Designing an antibody against a bacterial DUF86 protein

A surface that mixes acids, bases and hydrophobic groups poses an awkward problem: a side chain that complements one residue may be a poor neighbour for the next. This mostly helical site on a bacterial DUF86 domain-containing protein has aspartates beside arginines, along with nonpolar side chains. All binding effects described here, like the structures, come from a prediction model and not from experiment.

Target sequence: MEKKDVKHLRNMLEGAKDGVGFSKNRTRTDLDGDRQLTLSLLKSLEMIGMAAARVSKTCQNGCEPIPWKQVIEMKQQVVHTYWEIDRDWVWDRITRDLPPLIEALENVLASEGD

Starting antibody Fv: VH: QVQLQESGAEVMKPGASVKISCKATGYTFTSYNMEWVKQRPGHGLEWIGEISALFGKLYYNEKFKGKATFTADTSSNTAYMQLSSLTSEDSAVYYCARLNSRSNYWGQGTTLTVSS VL: DIELTQSPATLSVTPGDSVSLSCRASQSVKDSLHWYQQKSHESPRLLIKYISQSLSGIPSRFSGSGSGTDFTLSINSVETEDFGMYFCQQGEDYPITFGGGTKLEIK

The two are predicted to dock like this:
């Protein structure tokens, strides 16, 4: 695995851990009244997608558990829908999808010794 | 115009297996969880499990482990649930549903009748 | 598993009455409590999400309240189209669970 790809995988992992961390001890309803929290969660998803887009196609093909197309598409969904935020969608991505993504990223990074 | 279109009603014998399909249209299939729900008269709604959005991770209600198996075909935007070793207790209406968004969508239901 | 206990099991009313349906959770579900209506031979329909949030296309006579473990669906001035089954659902923890339902029927 190339050194640049390891860096991007670690950036994805950091973004995912930030999103889960920011949502700790919070509720979905908090997003309705806390714009700072909402923007922090959106930015976490955007950063994950941005880092994913920089991972080489060779590495993507070698890291099968990660749904690369869908993860990269999160960047576009966040950027293009900023003014009409689907808070239910954001909350579900953070609370339901990021924990399995963290697990997959940790396994990939550990198994490669990177 | 989100639509969840389930496969048609099934009549099966005890011990058989059946596969129910749920074709999704009008949205990005992999951006939302897909849920499966059982409904029998007098037993209300029972959550069978889900296929999670991003990873397709499978979560099963313990009651249905070994009974239900989920798969999906992202190229056809279709989720599947297979029910094995059918008994009369499996006779029910089965729904697929998208529950994790601004809007909530349900399939029309698939009636399964298991009789000898 | 988080049990959701709905009461009453059946509620017989005359159109124009105002009613409250109860849902009690065996442990906190925070704000992840949702209400559905199901009419005969139809799929469930989401009425209220996250305790009290209204949805487009749902009549304003439906409202939700509560917190933690005790939740209420209120129907102000019941109409004939409102008769059917009502379920609560929690999404806080796996497995996702539904209440046993309250049947709203004409007296």
């Amino acid at each position: 695995m190339e050194k640049k790809d390891v860096k991007h995988l670690r950036n994805m992992l950091e973004g995912a851990k930030d999103g889960v961390g920011f949502s700790k001890n919070r509720t979905r309803t908090d997003l309705d009244g806390d714009r700072q929290l909402t923007l922090s969660l959106l930015k976490s998803l955007e950063m994950i997608g941005m880092a994913a887009a920089r991972v080489s196609k060779t590495c993507q093909n070698g890291c099968e558990p990660i749904p690369w197309k869908q993860v990269i598409e999160m960047k576009q969904q966040v950027v293009h829908t900023y003014w009409e935020i689907d808070r239910d969608w954001v909350w579900d991505r953070i609370t339901r999808d990021l924990p399995p993504l963290i697990e997959a990223l940790e396994n990939v990074l550990a198994s490669e010794g990177d | 115009q989100v639509q969840l279109q389930e496969s048609g009603a099934e009549v099966m014998k005890p011990g058989a297996s059946v596969k129910i399909s749920c074709k999704a249209t009008g949205y990005t299939f992999t951006s939302y969880n897909m849920e499966w729900v059982k409904q029998r008269p007098g037993h209300g709604l029972e959550w069978i499990g889900e296929i999670s959005a991003l990873f397709g991770k499978l979560y099963y209600n313990e009651k249905f482990k070994g009974k239900a198996t989920f798969t999906a075909d992202t190229s056809s935007n279709t989720a599947y649930m297979q029910l094995s070793s059918l008994t009369s207790e499996d006779s029910a209406v089965y729904y697929c549903a998208r529950l994790n968004s601004r809007s909530n969508y349900w399939g029309q239901g698939t009636t399964l009748t298991v009789s000898s | 598993d988080i049990e959701l206990t709905q009461s009453p099991a059946t509620l017989s009313v005359t159109p124009g009455d105002s009613v409250s349906l109860s849902c009690r959770a065996s442990q906190s579900v925070k704000d992840s409590l949702h209400w559905y209506q199901q009419k005969s031979h139809e799929s469930p329909r989401l009425l209220i999400k996250y305790i009290s949030q209204s949805l487009s296309g749902i009549p304003s006579r439906f409202s939700g309240s509560g917190s933690g473990t005790d939740f209420t669906l209120s129907i102000n001035s019941v109409e004939t189209e409102d008769f059917g089954m009502y379920f609560c659902q929690q999404g806080e923890d796996y497995p996702i669970t539904f209440g046993g339902g309250t049947k709203l029927e004409i007296k």

Heavy- and light-chain residues carry the prefixes H: and L:, while target residues have none. Numbering is sequential along each chain. Each variant is compared with the parent, the best design so far.

The first mutation, H:p.Phe55Lys, replaces a CDR-H2 ring that rests against Pro67, Pro100 and Leu101. The variant is predicted to bind far more weakly, and no reliable pose emerges. A flexible, charged lysine is probably a poor partner for these nonpolar residues.

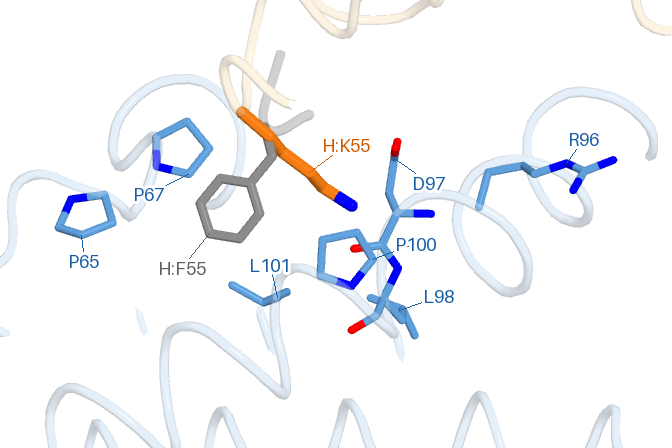
H:p.Phe55Lys is overlaid on the parent's pose, with the old side chain gray, the new one orange, and target residues including Pro67, Pro100 and Leu101 blue. These views use one predicted model apiece and draw its polar contacts as dashes; the text follows the consensus of the predictions, so the two can differ.

Next door, H:p.Leu54Tyr changes a leucine touching Gln70, Val71 and Asp97. This variant is predicted to bind more weakly. The tyrosine keeps Gln70 and reaches Met74, Trp89 and Arg93, but the H:Ser31 hydrogen bond to Arg93 and the H:Arg102 salt bridge to Asp86 disappear. Accommodating a ring with a polar tip may shift the interface.

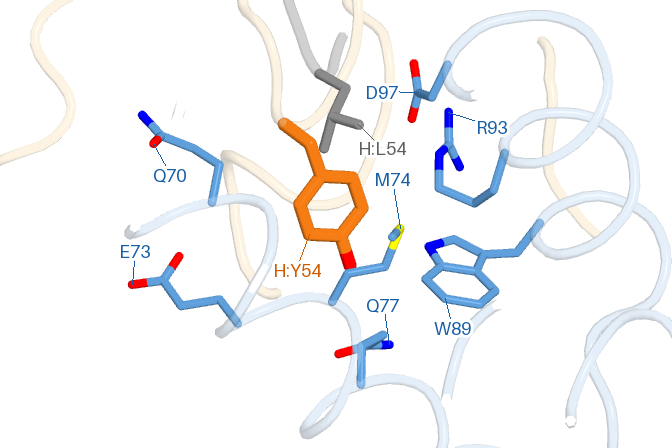
H:p.Leu54Tyr is shown with Gln70, Met74, Trp89 and Arg93.

In CDR-H3, H:p.Asn100Arg + H:p.Arg102Gln alters an asparagine lying against Asp92 and an arginine that pairs with Asp86 and makes a backbone hydrogen bond to Asp88. Predicted to bind more tightly, this variant becomes the parent. H:Arg100 forms a salt bridge with Asp92 despite nearby Arg96, H:Gln102 makes backbone hydrogen bonds to Asp86 and Asp88, and H:Asn33 gains a hydrogen bond to Arg93. The positive charge may be better placed, though neither mutation can be credited alone.

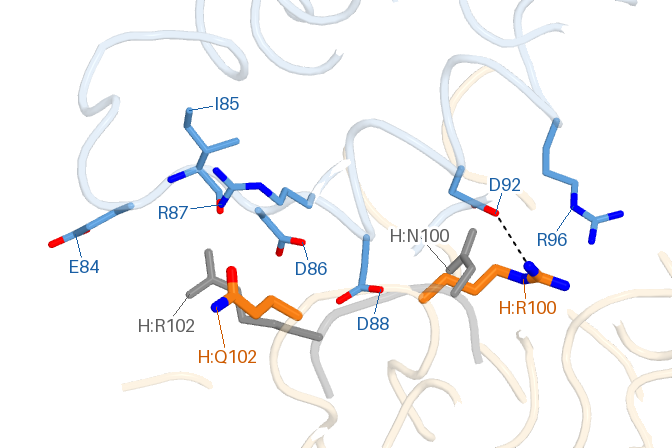
H:p.Asn100Arg + H:p.Arg102Gln appears with Asp86, Asp88, Asp92 and Arg96.

H:p.Leu54Phe returns to the leucine beside Gln70, Val71 and Asp97. The variant is predicted to bind about as tightly as the parent, so leucine stays. The ring meets Val71, Met74, Arg93 and Asp97, while H:Asn33 loses its bond to Arg93. That a ring is tolerated suggests tyrosine's hydroxyl was the earlier difficulty, although the parents differ.

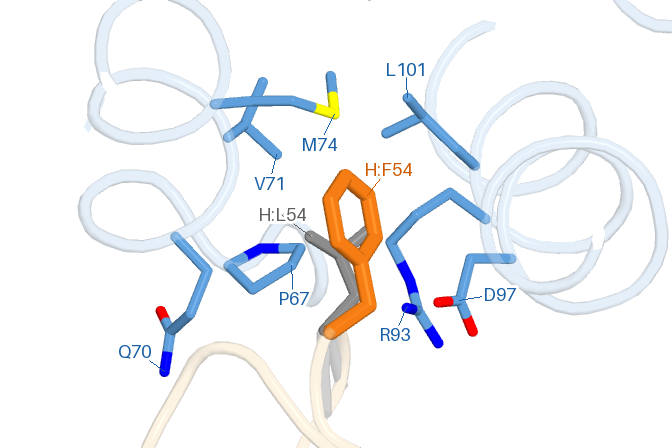
H:p.Leu54Phe sits among Val71, Met74, Arg93 and Asp97.

H:p.Phe55Gln + H:p.Arg100Thr + L:p.Lys49Gln replaces the ring on Pro67, Pro100 and Leu101, the arginine paired with Asp92, and a framework lysine paired with Asp88 near Arg28. The combination is predicted to bind much more weakly and cannot be placed with confidence. Removing a hydrophobic contact and two salt bridges is a plausible cause, with each share unknown.

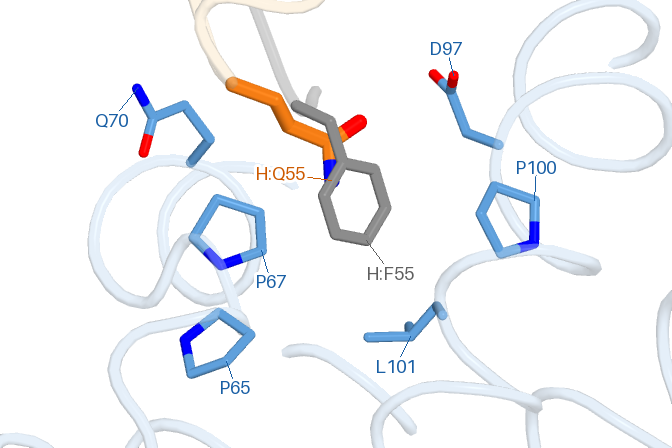
H:p.Phe55Gln is superimposed on the parent's pose near Pro67, Pro100 and Leu101.

In CDR-H1, H:p.Ser31Asn changes a serine that now makes a backbone hydrogen bond to Trp89. Predicted binding is essentially unchanged, and serine is retained. Asparagine makes the same bond, which presumably depends little on the side chain.

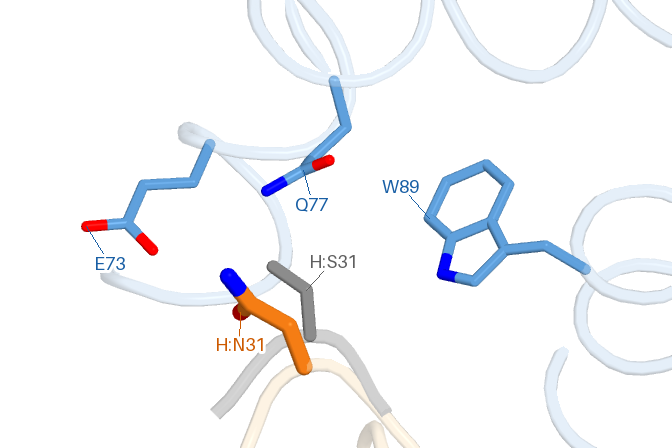
H:p.Ser31Asn is drawn with Glu73, Gln77 and Trp89.

L:p.Gln53Arg replaces a CDR-L2 glutamine hydrogen-bonded to Asp32. This variant is predicted to bind about equally well and is not adopted. The arginine pairs with Asp88 but also approaches Arg28, and H:Gln102 loses its bond to Asp88. The gains and costs may cancel.

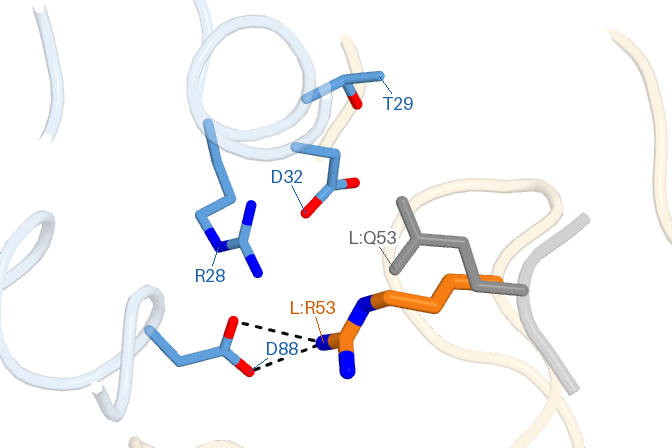
L:p.Gln53Arg appears beside Arg28, Asp32 and Asp88.

In the same loop, L:p.Tyr50Gln changes a tyrosine that lies against Arg28, Thr29 and Asp88 and hydrogen-bonds to the last. The result is predicted to bind more weakly. Glutamine keeps only the Arg28 contact, suggesting that it cannot span the patch as the broad ring and its hydroxyl do.

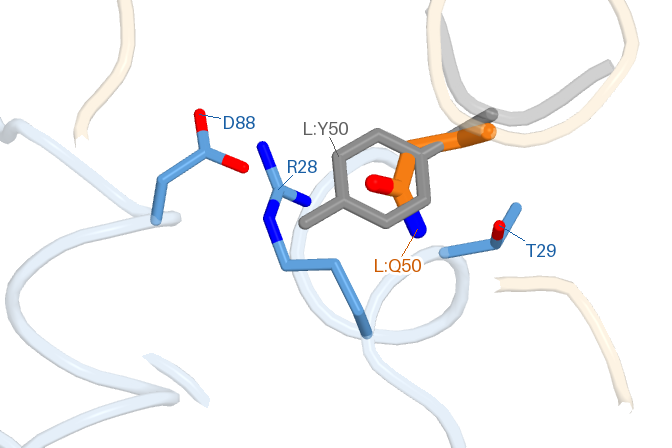
L:p.Tyr50Gln is shown with Arg28, Thr29 and Asp88.

H:p.Leu54Ile + H:p.Ser103Asp + L:p.Tyr94His alters the leucine on Gln70, Val71 and Asp97, a CDR-H3 serine without a lasting target contact, and a CDR-L3 tyrosine that grazes Arg96. The variant is predicted to bind more tightly, and all three mutations carry forward. H:Ile54 touches Gln70, Arg93 and Asp97, while L:His94 lies against Arg96 and hydrogen-bonds to it. The unchanged H:Glu50 gains a salt bridge to Arg96 as well, although L:Gly91 loses its bond there. Better engagement of this arginine may explain the gain. H:Asp103 has no steady partner, so contacts reveal no role for it.

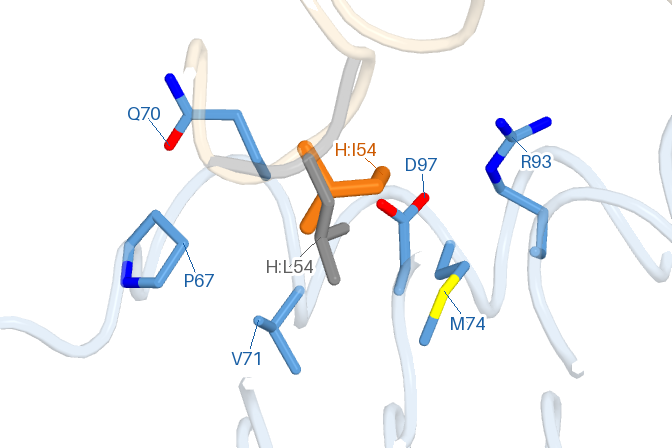
H:p.Leu54Ile sits near Gln70, Val71, Arg93 and Asp97.

H:p.Ile54Thr + H:p.Arg100Leu replaces that isoleucine on Gln70, Arg93 and Asp97, together with the arginine paired with Asp92. This pair is predicted to bind far more weakly. Threonine only brushes Arg93 and Asp97, and leucine scarcely reaches Asp92 and Arg96. Reduced nonpolar bulk at one position and lost charge at the other could both contribute.

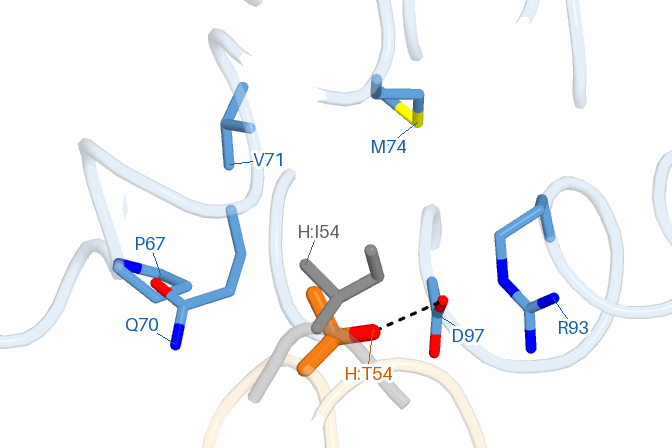
H:p.Ile54Thr is drawn with Gln70, Arg93 and Asp97.

H:p.Glu50Gln + H:p.Ala53Lys + L:p.Lys49Glu changes the glutamate paired with Arg96, an alanine at the edge of Arg93 and Asp97, and the lysine paired with Asp88. The variant is predicted to bind much more weakly, with no trustworthy pose. Electrostatics offers a likely reason: Arg96 loses a counter-charge, a lysine would sit near Arg93, and a glutamate would face Asp88.

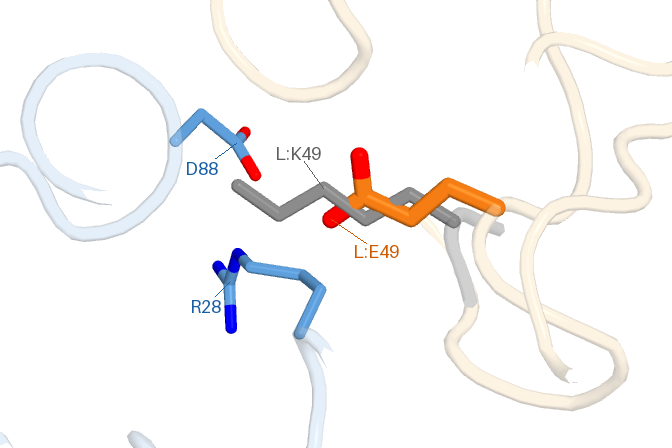
L:p.Lys49Glu appears with Arg28 and Asp88.

H:p.Glu50Asp shortens the CDR-H2 acid paired with Arg96 by one methylene group. This variant is predicted to bind more tightly and takes over as parent. The salt bridge persists, H:Ser52 gains a hydrogen bond to Asp97, H:Ala53 meets Arg93, and H:Ile54 reaches Met74, while a few contacts go, including the H:Tyr32 bond to Gln77. The shorter acid may let the loop settle more favorably while keeping its charge partner.

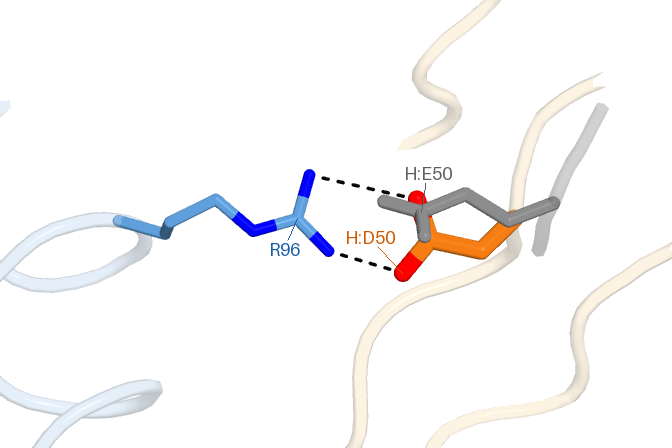
H:p.Glu50Asp is shown beside Arg96.

H:p.Ser31Asp + H:p.Arg100Asn replaces a serine now hydrogen-bonded to Gln77 and Trp89, plus the arginine at Asp92. The variant is predicted to bind far more weakly. H:Asp31 keeps both bonds but lies near Glu73, and H:Asn100 offers Asp92 a hydrogen bond in place of a salt bridge. Repulsion between acids, the lost charge pair, or both may be responsible.

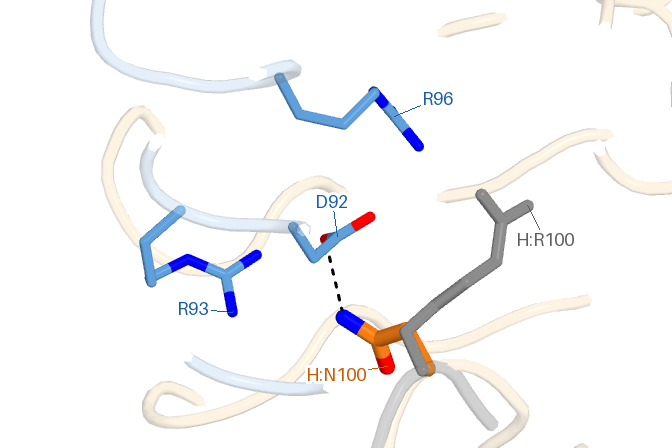
H:p.Arg100Asn is drawn with Asp92, Arg93 and Arg96.

H:p.Ser31Ala + H:p.Tyr59Leu + H:p.Ser101Phe alters the serine at Gln77 and Trp89, a CDR-H2 tyrosine hydrogen-bonded to Asp97 and the Arg96 backbone, and a CDR-H3 serine skirting Asp86, Asp88 and Trp89. This combination is predicted to bind much more weakly. Alanine makes only a backbone bond to Arg93, leucine hardly touches Arg96, and phenylalanine meets Asp88, Trp89 and Asp92. The lost hydrogen bonds may matter, as may covering acids with a nonpolar ring.

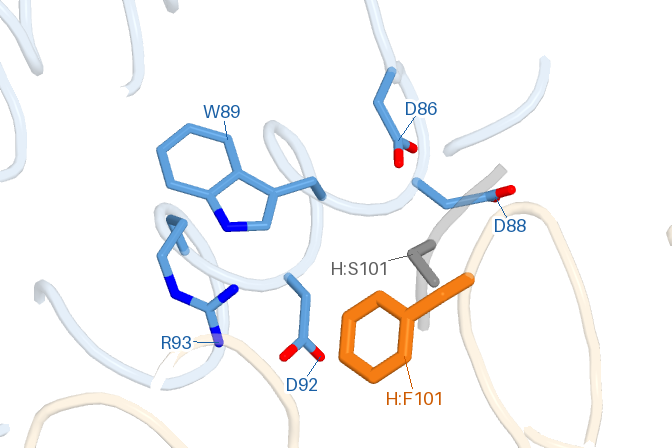
H:p.Ser101Phe sits among Asp86, Asp88, Trp89 and Asp92.

H:p.Gln102Tyr changes a CDR-H3 glutamine whose contact is now a backbone hydrogen bond to Asp86. With this one mutation, the antibody is predicted to bind far more weakly. Tyrosine leans on Asp88 instead, H:Arg100 loses its close packing against Asp92, and the H:Ser52 bond to Asp97 disappears. The bulky ring probably repositions the loop, so even a backbone contact may depend on the side chain.

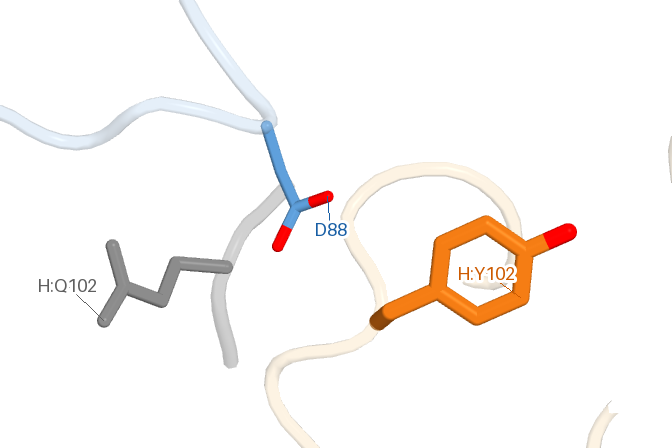
H:p.Gln102Tyr appears beside Asp88, with the parent overlaid on the variant's pose.

L:p.Tyr50Pro revisits the tyrosine spanning Arg28, Thr29 and Asp88. The variant is predicted to bind more weakly. Proline makes only glancing contact with Thr29 and Asp32. As with glutamine here, losing the ring's reach and its hydrogen bond to Asp88 is the likely cost.

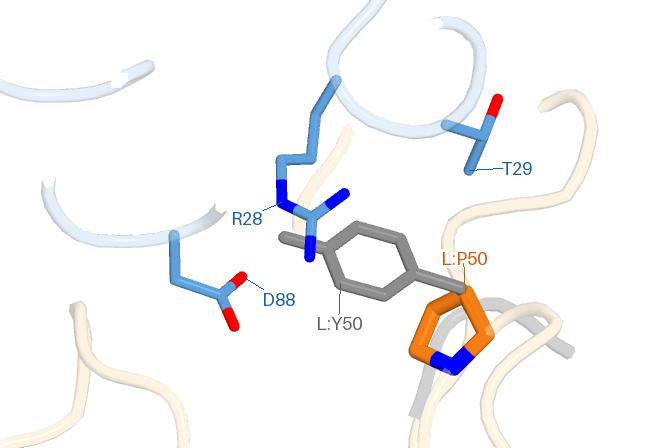
L:p.Tyr50Pro is shown with Arg28, Thr29 and Asp88.

H:p.Tyr32Ile + H:p.Asp50Glu + H:p.Lys57His replaces a CDR-H1 tyrosine against Trp89, the aspartate paired with Arg96, and a CDR-H2 lysine against Pro100. The variant is predicted to bind much more weakly. Isoleucine finds no stable contact, whereas glutamate and histidine keep their positions' partners, and H:Ser52 loses its bond to Asp97. The earlier comparison of the two acids suggests that glutamate explains some of the decline, and losing the aromatic contact with Trp89 may add to it.

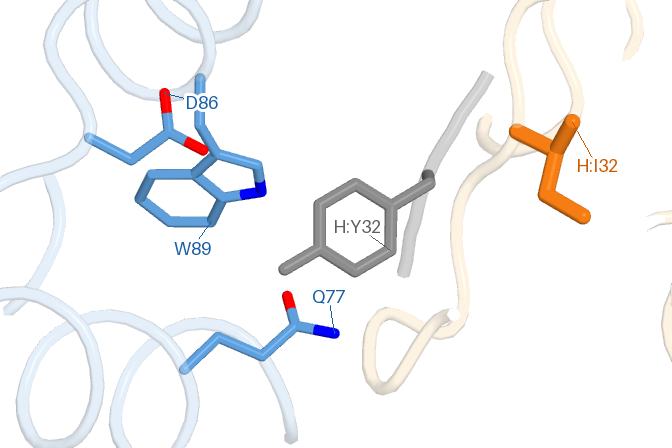
H:p.Tyr32Ile is drawn with Gln77, Asp86 and Trp89.

The best design overall carries H:p.Glu50Asp + H:p.Leu54Ile + H:p.Asn100Arg + H:p.Arg102Gln + H:p.Ser103Asp + L:p.Tyr94His. It is predicted to bind far more tightly than the starting antibody, with a confidently modelled interface.

Final sequence: VH: QVQLQESGAEVMKPGASVKISCKATGYTFTSYNMEWVKQRPGHGLEWIGDISAIFGKLYYNEKFKGKATFTADTSSNTAYMQLSSLTSEDSAVYYCARLRSQDNYWGQGTTLTVSS VL: DIELTQSPATLSVTPGDSVSLSCRASQSVKDSLHWYQQKSHESPRLLIKYISQSLSGIPSRFSGSGSGTDFTLSINSVETEDFGMYFCQQGEDHPITFGGGTKLEIK

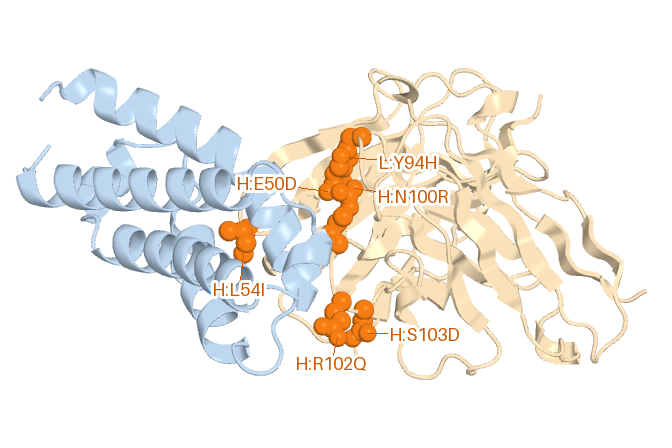
The whole final complex shows the target in pale blue and the antibody in pale orange, with side chains that differ from the start as orange spheres.

For this target, the predictions favor a hydrophobic CDR-H2 tip alongside well-placed charges. H:Ile54 and H:Phe55 together cover Val71, Met74, Trp89 and Leu101. The first position accepts leucine, isoleucine or phenylalanine but fares worse with tyrosine, and the second strongly prefers its ring to lysine. The favored charge pairs are H:Asp50 with Arg96, H:Arg100 with Asp92, and L:Lys49 with Asp88. Of these, only the preference for aspartate over glutamate is isolated by a single mutation, and the other two rest on combined changes.

Around them, the predictions favor L:Tyr50 across Arg28, Thr29 and Asp88, and H:Gln102 over a bulky tyrosine beside Asp86. Less directly, they support H:Tyr32 against Trp89, and the hydrogen-bonding rings of H:Tyr59 and L:His94 near Arg96. The changes to avoid are those that make the hydrophobic tip polar, remove the contacting tyrosines at H:32, H:59 or L:50, or neutralize or reverse the charges facing Asp88, Asp92 and Arg96.